# Editing a nanobody against a bacterial PRD domain

The target was a PRD domain-containing protein from Erysipelotrichaceae, possibly just one domain of it: MLKERMDILQQASVISQEVSDYVKQVIDLLEPSFSEKESGMEMFTTHLAMATQRIINQDEVEQLDEAIWNDVLKSPCYDLAEQTFITIEEMAPCKFPEGEKRFLMMHLCNLHQ

The starting binder was a 124-residue nanobody: QVQLQQSGGGLVQAGGSLRLSCAASGRNYEIIFMGWFRQAPGKEREFVGGILMENGSTTYADSVRGRFTISRDDAKATVYLQMNSLKPEDTAVYYCATLALKYFGGFEDFIFIWGQGTQVTVSS

Structure prediction before any mutation:
């Protein structure tokens, strides 16, 4: 399901093969920890694919609302989510600018609790 | 939530034509991509074709290129698959799927939704 979605986006030329392969590696990494969070994993992995492709294309991203980001900063899962983000970014074909990081952190906090 | 309702399909003789429809419903979304997929008994699901809503660009699998055409009616939020020159090999359950940008009450993010599927049977 998650990896099939990456294949679909690649076939439709929404994302490149490089991005599809990257997100599939992230799916392999995270799925054991979040097997019961299917909806959250679907949203996170789809967002990750679109964000990574947007960064490679050098497109601008919308900033997360400051009120939502303040809620993320207050999450008891923030530190664990940030460790996951660091791991995901180390695997990535690009560095994530702050705006993309914040959006990914929102999803990761939701996945962790 | 965004939902996809499929219609069309059925039994047709080889060489015939069918038109499938996929209508999106719901509020607070923007469709980015609509695609058609099919699954024959005992086979993996395969891409048939799709359309990017931004510019209307279409992509087709080699097996259907020249025989199938994707079109859209933006007013009805509906995408069509016109299937011509049908072959027995086209027999499958056909699914539509969408990538949409949806508003969640403070942010927008991507969702991916499948239609319920419709049977197409092509007799020789």

The site was mostly helical. On the target, Ile8, Gln11 and Ala12 met the nanobody's framework and CDR1, Val14 met CDR2, and a patch including His47, Met50 and Met106 met CDR3. Residues are numbered sequentially along each chain, not by an antibody scheme.

All structures and binding changes here were predicted by computation, not observed in experiments. Each candidate was compared with the parent sequence, the best design up to that point. Replacements always refer to the nanobody.

1. The first candidate combined F104L, G106K and F107L in CDR3. Phe104 had no stable target contact, Gly106 grazed the target's Asp65, and Phe107 lay against its Met106. It ranked worse. Lys106 rested on Asp65 and Leu107 added the target's Ile68, so extra contacts alone were not enough.

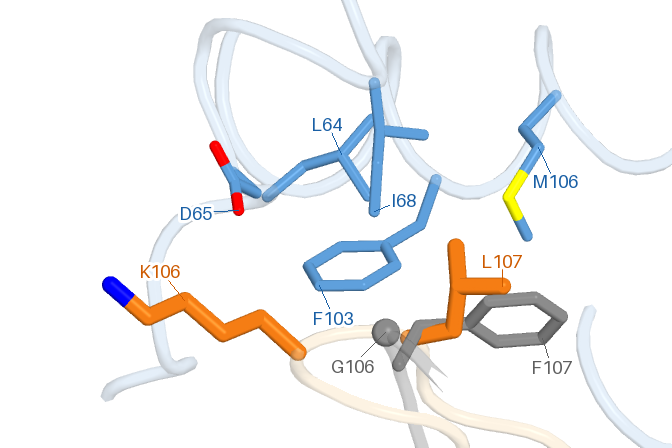
F107L and G106K near the target's Asp65, Ile68 and Met106, with old side chains gray, new ones orange and target residues blue. Only one of the repeated predictions is pictured each time, with dashes for its possible hydrogen bonds; only those that persist from model to model count as bonds in the text.

2. F104M came with F112G, which removed a ring lying across the target's Arg5, Ile8 and Leu9. The candidate ranked far worse, with no reliable binding pose. Glycine probably left that largely greasy helix surface uncovered.

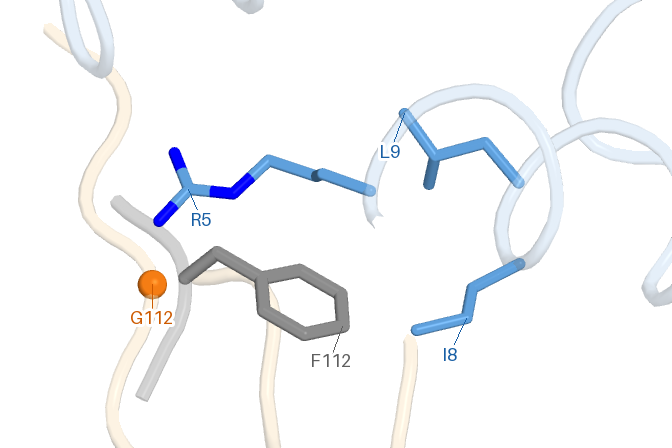
F112G beside the target's Arg5, Ile8 and Leu9.

3. F33K, G106A and D109L came next. Phe33 sat on the target's Ala12, while Gly106 brushed its Asp65 and Asp109 its Met43 and His107. This combination ranked far worse and could not be placed confidently. A charge against nonpolar Ala12 was one possible cost.

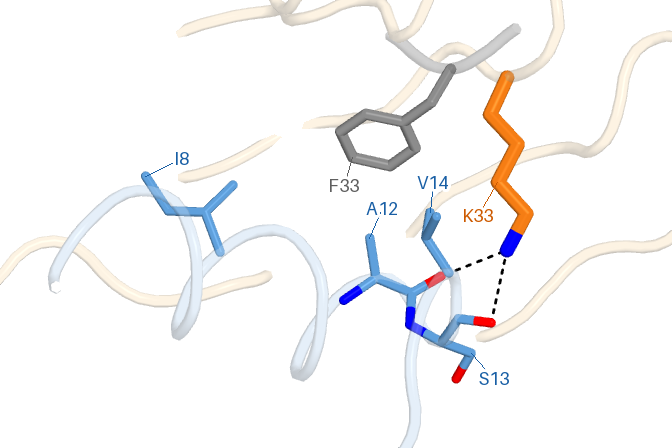
F33K near the target's Ala12, Ser13 and Val14.

4. F33I and G106T put branched side chains in place of the ring on the target's Ala12 and the glycine by its Asp65. Ranking far worse, the candidate had no dependable pose. Either site may have tolerated branching near the backbone poorly.

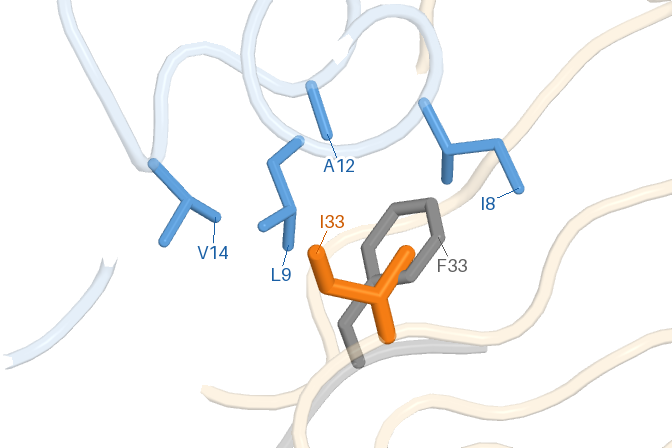
F33I near the target's Leu9, Ala12 and Val14.

5. L99F enlarged a leucine touching the target's Met50, and F112H changed the ring over its Arg5, Ile8 and Leu9. The result ranked far worse, its placement uncertain. Histidine may have been too polar, or Phe99 too bulky.

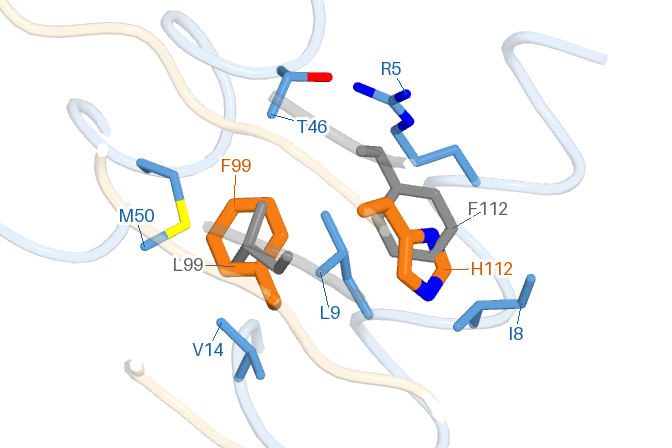
L99F and F112H with the target's Arg5, Ile8, Leu9 and Met50.

6. D109T altered a marginal contact with the target's Met43 and His107, while F110L removed the ring against its His47 and Met50. This pair ranked far worse and gave no convincing complex. Leucine perhaps could not cover what the flat ring had.

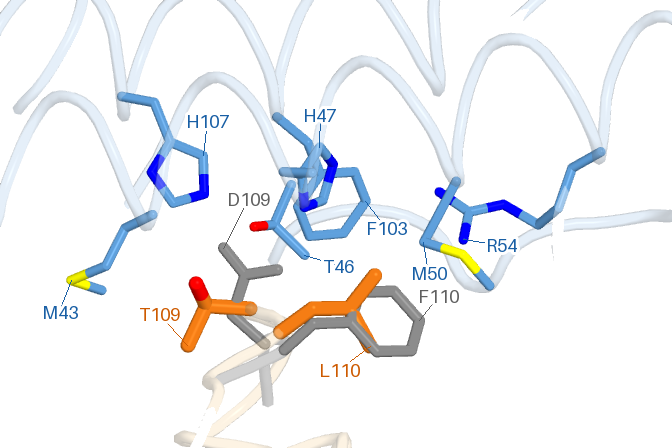
F110L and D109T near the target's Met43, His47, Met50 and His107.

7. F33L changed the contact with the target's Ala12, and F104Q replaced a ring without a lasting target partner. The candidate ranked far worse. Leu33 touched both Ala12 and Val14, and Gln104 made no steady contact, so the contacts did not explain the drop.

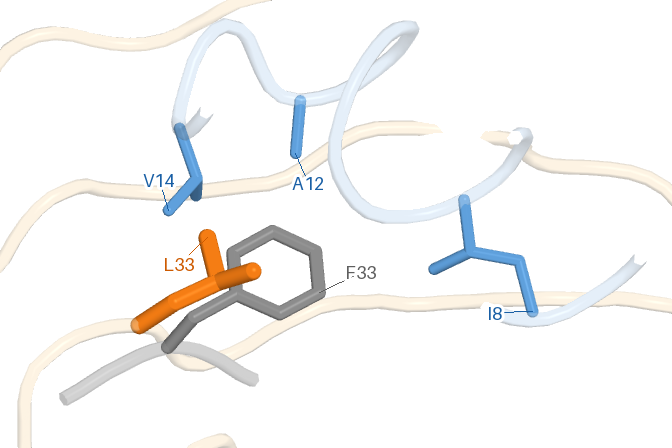
F33L beside the target's Ile8, Ala12 and Val14.

8. F33G stripped the side chain from above the target's Ala12, and G106S added one near its Asp65. Together they ranked far worse, leaving the pose unresolved. Lost packing and a less flexible CDR3 were both plausible causes.

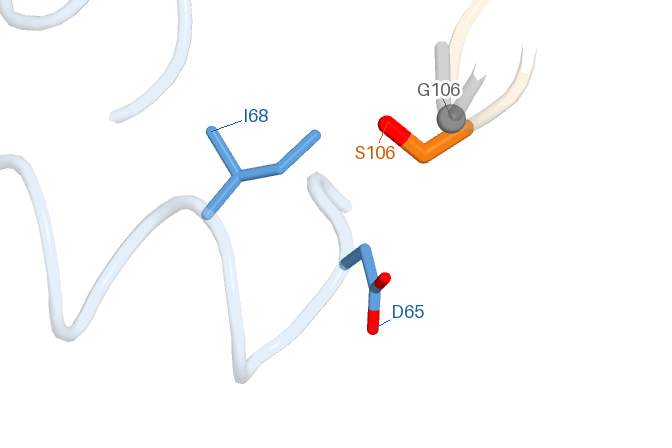
G106S near the target's Asp65 and Ile68.

9. E54G removed a CDR2 glutamate with no regular target contact, and F107I replaced the ring on the target's Met106. This candidate ranked better and became the parent sequence. Ile107 reached both Ile68 and Met106, a plausible fit for a hydrophobic side chain. The binder's Leu52 also gained the target's Ser13, and its Tyr103 gained Glu62. Neither replacement could be credited alone.

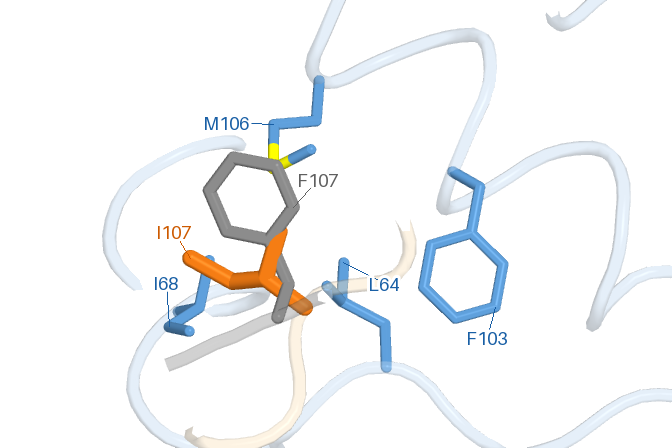
F107I among the target's Leu64, Ile68, Phe103 and Met106.

10. E108L and F110Y followed. Glu108 lay against the target's His47 and Phe103 and formed a salt bridge with Arg54, but sat close to the like-charged Glu100. Phe110 covered the target's His47 and Met50. The pair ranked better, and both were carried forward. Leu108 kept the packing without the charge, while Tyr110 added Thr46 and hydrogen-bonded to Arg54. The likely benefit was relieving repulsion while still giving Arg54 a partner.

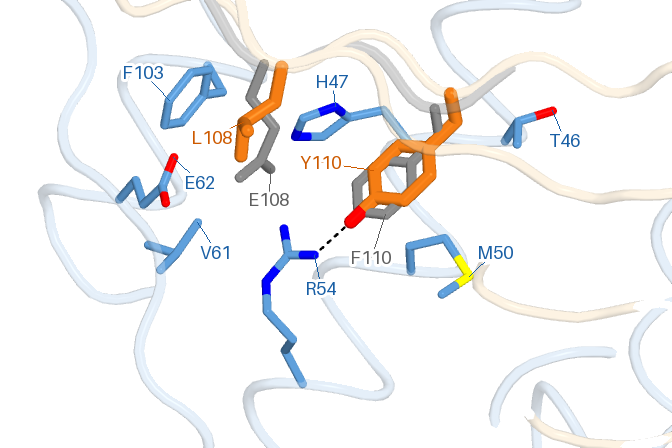
E108L and F110Y with the target's Thr46, His47, Met50, Arg54 and Phe103.

11. L52F enlarged the residue on the target's Ser13 and Val14, and F112Q put an amide in place of the ring on its first helix. The candidate ranked far worse, without a trustworthy pose. Crowding at 52 was possible, but all three candidates lacking Phe112 had now failed similarly.

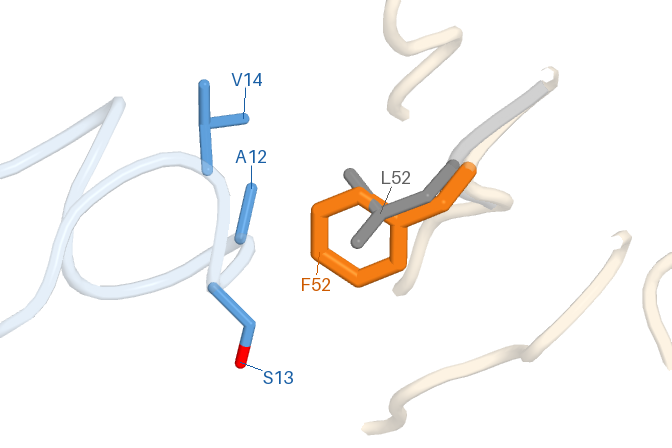
L52F near the target's Ala12, Ser13 and Val14, with the variant overlaid on the parent sequence's pose.

12. Y103H changed the ring against the target's Glu62, and L108M the leucine against its His47 and Phe103. The ranking was about level, so the parent sequence stayed. His103 hydrogen-bonded to Glu62. Met108 packed against the target's Val61, Glu62 and Phe103, with a backbone hydrogen bond to His47. These looked like comparable ways to fill the site.

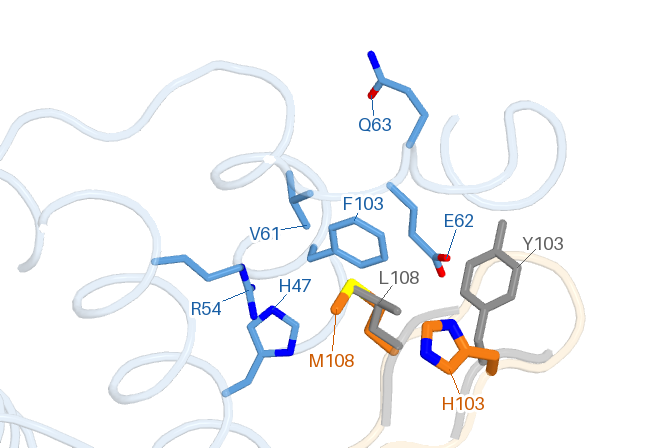
L108M and Y103H near the target's His47, Val61, Glu62 and Phe103.

13. F33M replaced a ring that now touched the target's Ala12 and Val14, alongside S57I and L101M at positions with no stable target contact. The trio ranked better and became the parent sequence. Met33 kept both contacts, the other two still had none, and the binder's Tyr103 gained a hydrogen bond to the target's Gln63 backbone. Flexible methionine may have fitted more comfortably, though its contribution was not isolated.

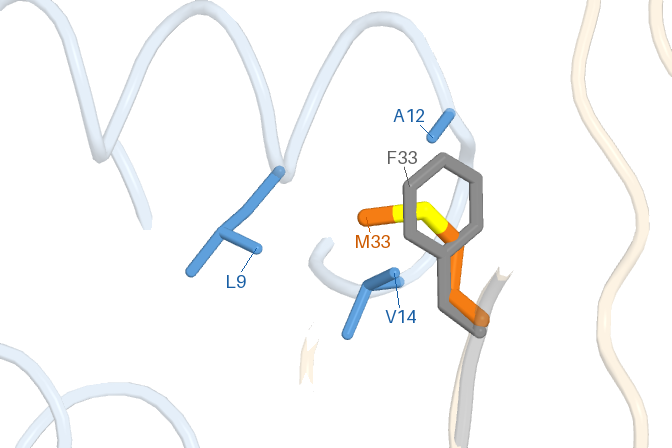
F33M beside the target's Leu9, Ala12 and Val14.

14. Y103H returned with G106V. Tyr103 contacted the target's Glu62 and Gln63, and Gly106 now shared a backbone-to-backbone hydrogen bond with its Asp65. The candidate ranked worse. His103 lost steady contact and Val106 merely leaned on Asp65, although the binder's Leu108 gained a backbone hydrogen bond to the target's His47. Glycine may have allowed a loop shape that valine hindered.

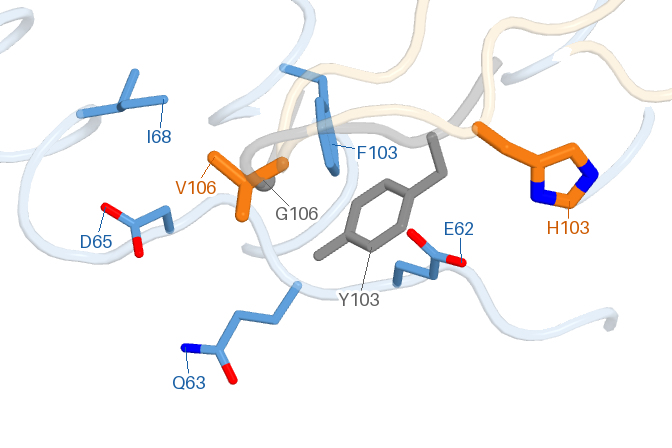
G106V and Y103H near the target's Glu62, Gln63 and Asp65.

15. Y29F changed a residue without steady target contact, and L52N the leucine on the target's Ser13 and Val14. The ranking barely moved, and neither was kept. Asn52 gave up Val14 but hydrogen-bonded to the Ser13 backbone, perhaps an even trade. Elsewhere, the binder's Leu99 gained the target's Thr46, while its Phe47 lost Ala12 and its Ile107 lost Met106.

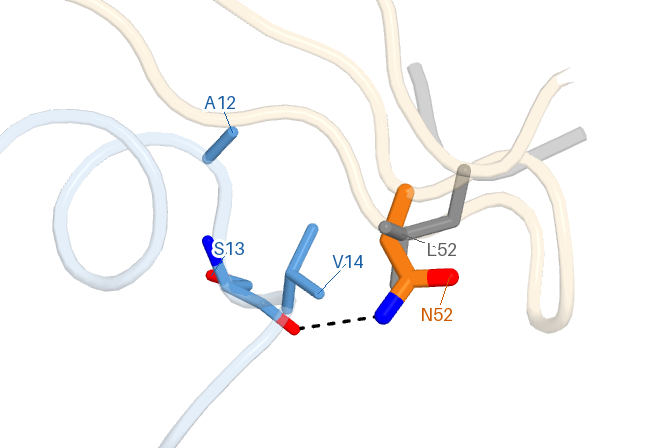
L52N beside the target's Ala12, Ser13 and Val14.

16. L108S, D109R and Y110F altered three neighbors. Leu108 packed on the target's His47 and Phe103, Asp109 skimmed its His107, and Tyr110 covered Thr46, His47 and Met50 while bonding to Arg54. This set ranked far worse, with no credible pose. It probably sacrificed both packing and the Arg54 bond, and the charge reversal may have contributed.

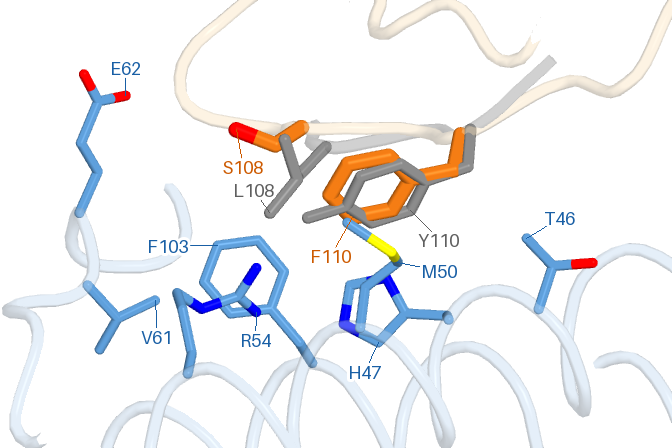
Y110F and L108S near the target's His47, Met50, Arg54 and Phe103.

17. M33V joined L52N, changing the residues on the target's Ala12 and Val14 and on its Ser13 and Val14, respectively. The candidate ranked far worse. Val33 touched only Val14, and Asn52 just brushed Ser13. Since L52N was tolerated in candidate 15, suspicion fell on the shorter valine or on the combination.

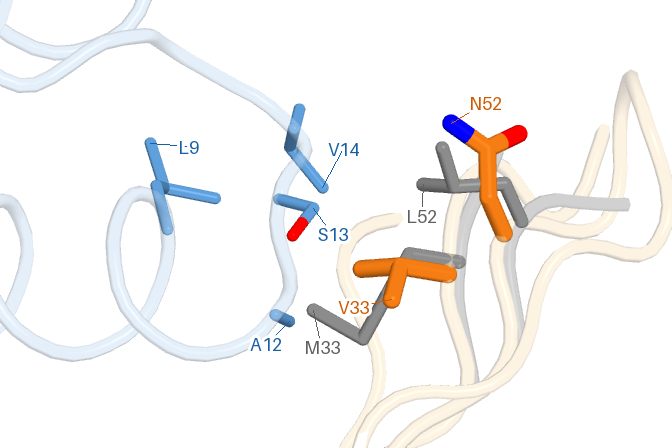
M33V and L52N with the target's Ala12, Ser13 and Val14.

18. L52V shortened the side chain on the target's Ser13 and Val14, while Y103F removed the hydroxyl from the ring contacting its Glu62 and Gln63. The candidate ranked about the same and was not kept. Val52 held both contacts, and the binder's new Phe103 packed on Glu62 and Gln63, suggesting that the hydrogen bond was dispensable.

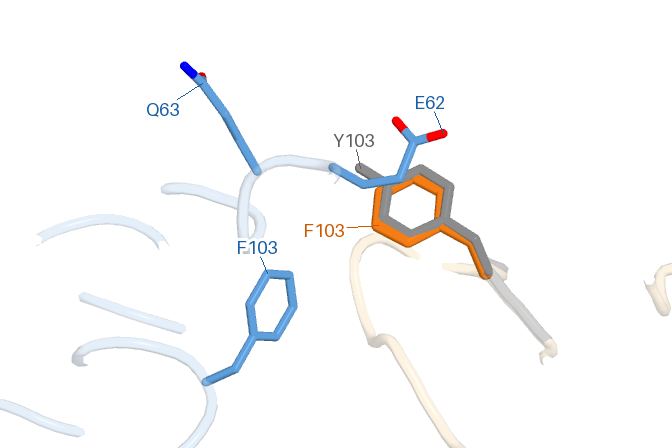
Y103F near the target's Glu62, Gln63 and Phe103.

The best design was candidate 13, carrying F33M, E54G, S57I, L101M, F107I, E108L and F110Y. It ranked far better than the start, with a confidently predicted interface: QVQLQQSGGGLVQAGGSLRLSCAASGRNYEIIMMGWFRQAPGKEREFVGGILMGNGITTYADSVRGRFTISRDDAKATVYLQMNSLKPEDTAVYYCATLAMKYFGGILDYIFIWGQGTQVTVSS

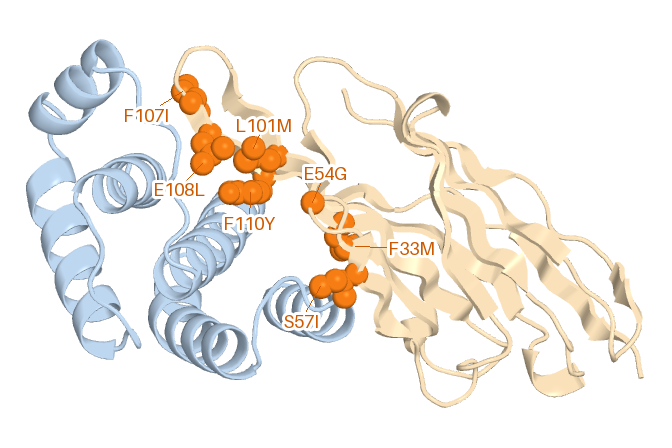
The final complex, with the target pale blue, the binder pale orange and side chains that differ from the start shown as orange spheres.

The predictions favored hydrophobic cover on two parts of this target. Around its first helix, that meant the binder's Phe112 on Arg5 and Ile8, framework Phe37 and Trp114 on Ile8, Phe47 on Gln11 and Ala12, and Met33 on Ala12 and Val14. On the other patch, it meant Leu99 on the target's Met50, Ile107 on its Ile68 and Met106, leucine or methionine at 108 against its Phe103, and Tyr110 covering His47 and Met50 while bonding to Arg54. Binder positions 52 and 103 accepted some variety.

The predictions argued against small or polar residues at 112, losing the ring at 110, and short or charged residues at 33. Every candidate that replaced the binder's Phe104, Gly106 or Asp109 also ranked worse. Because replacements always came in groups, these preferences remain inferences from patterns.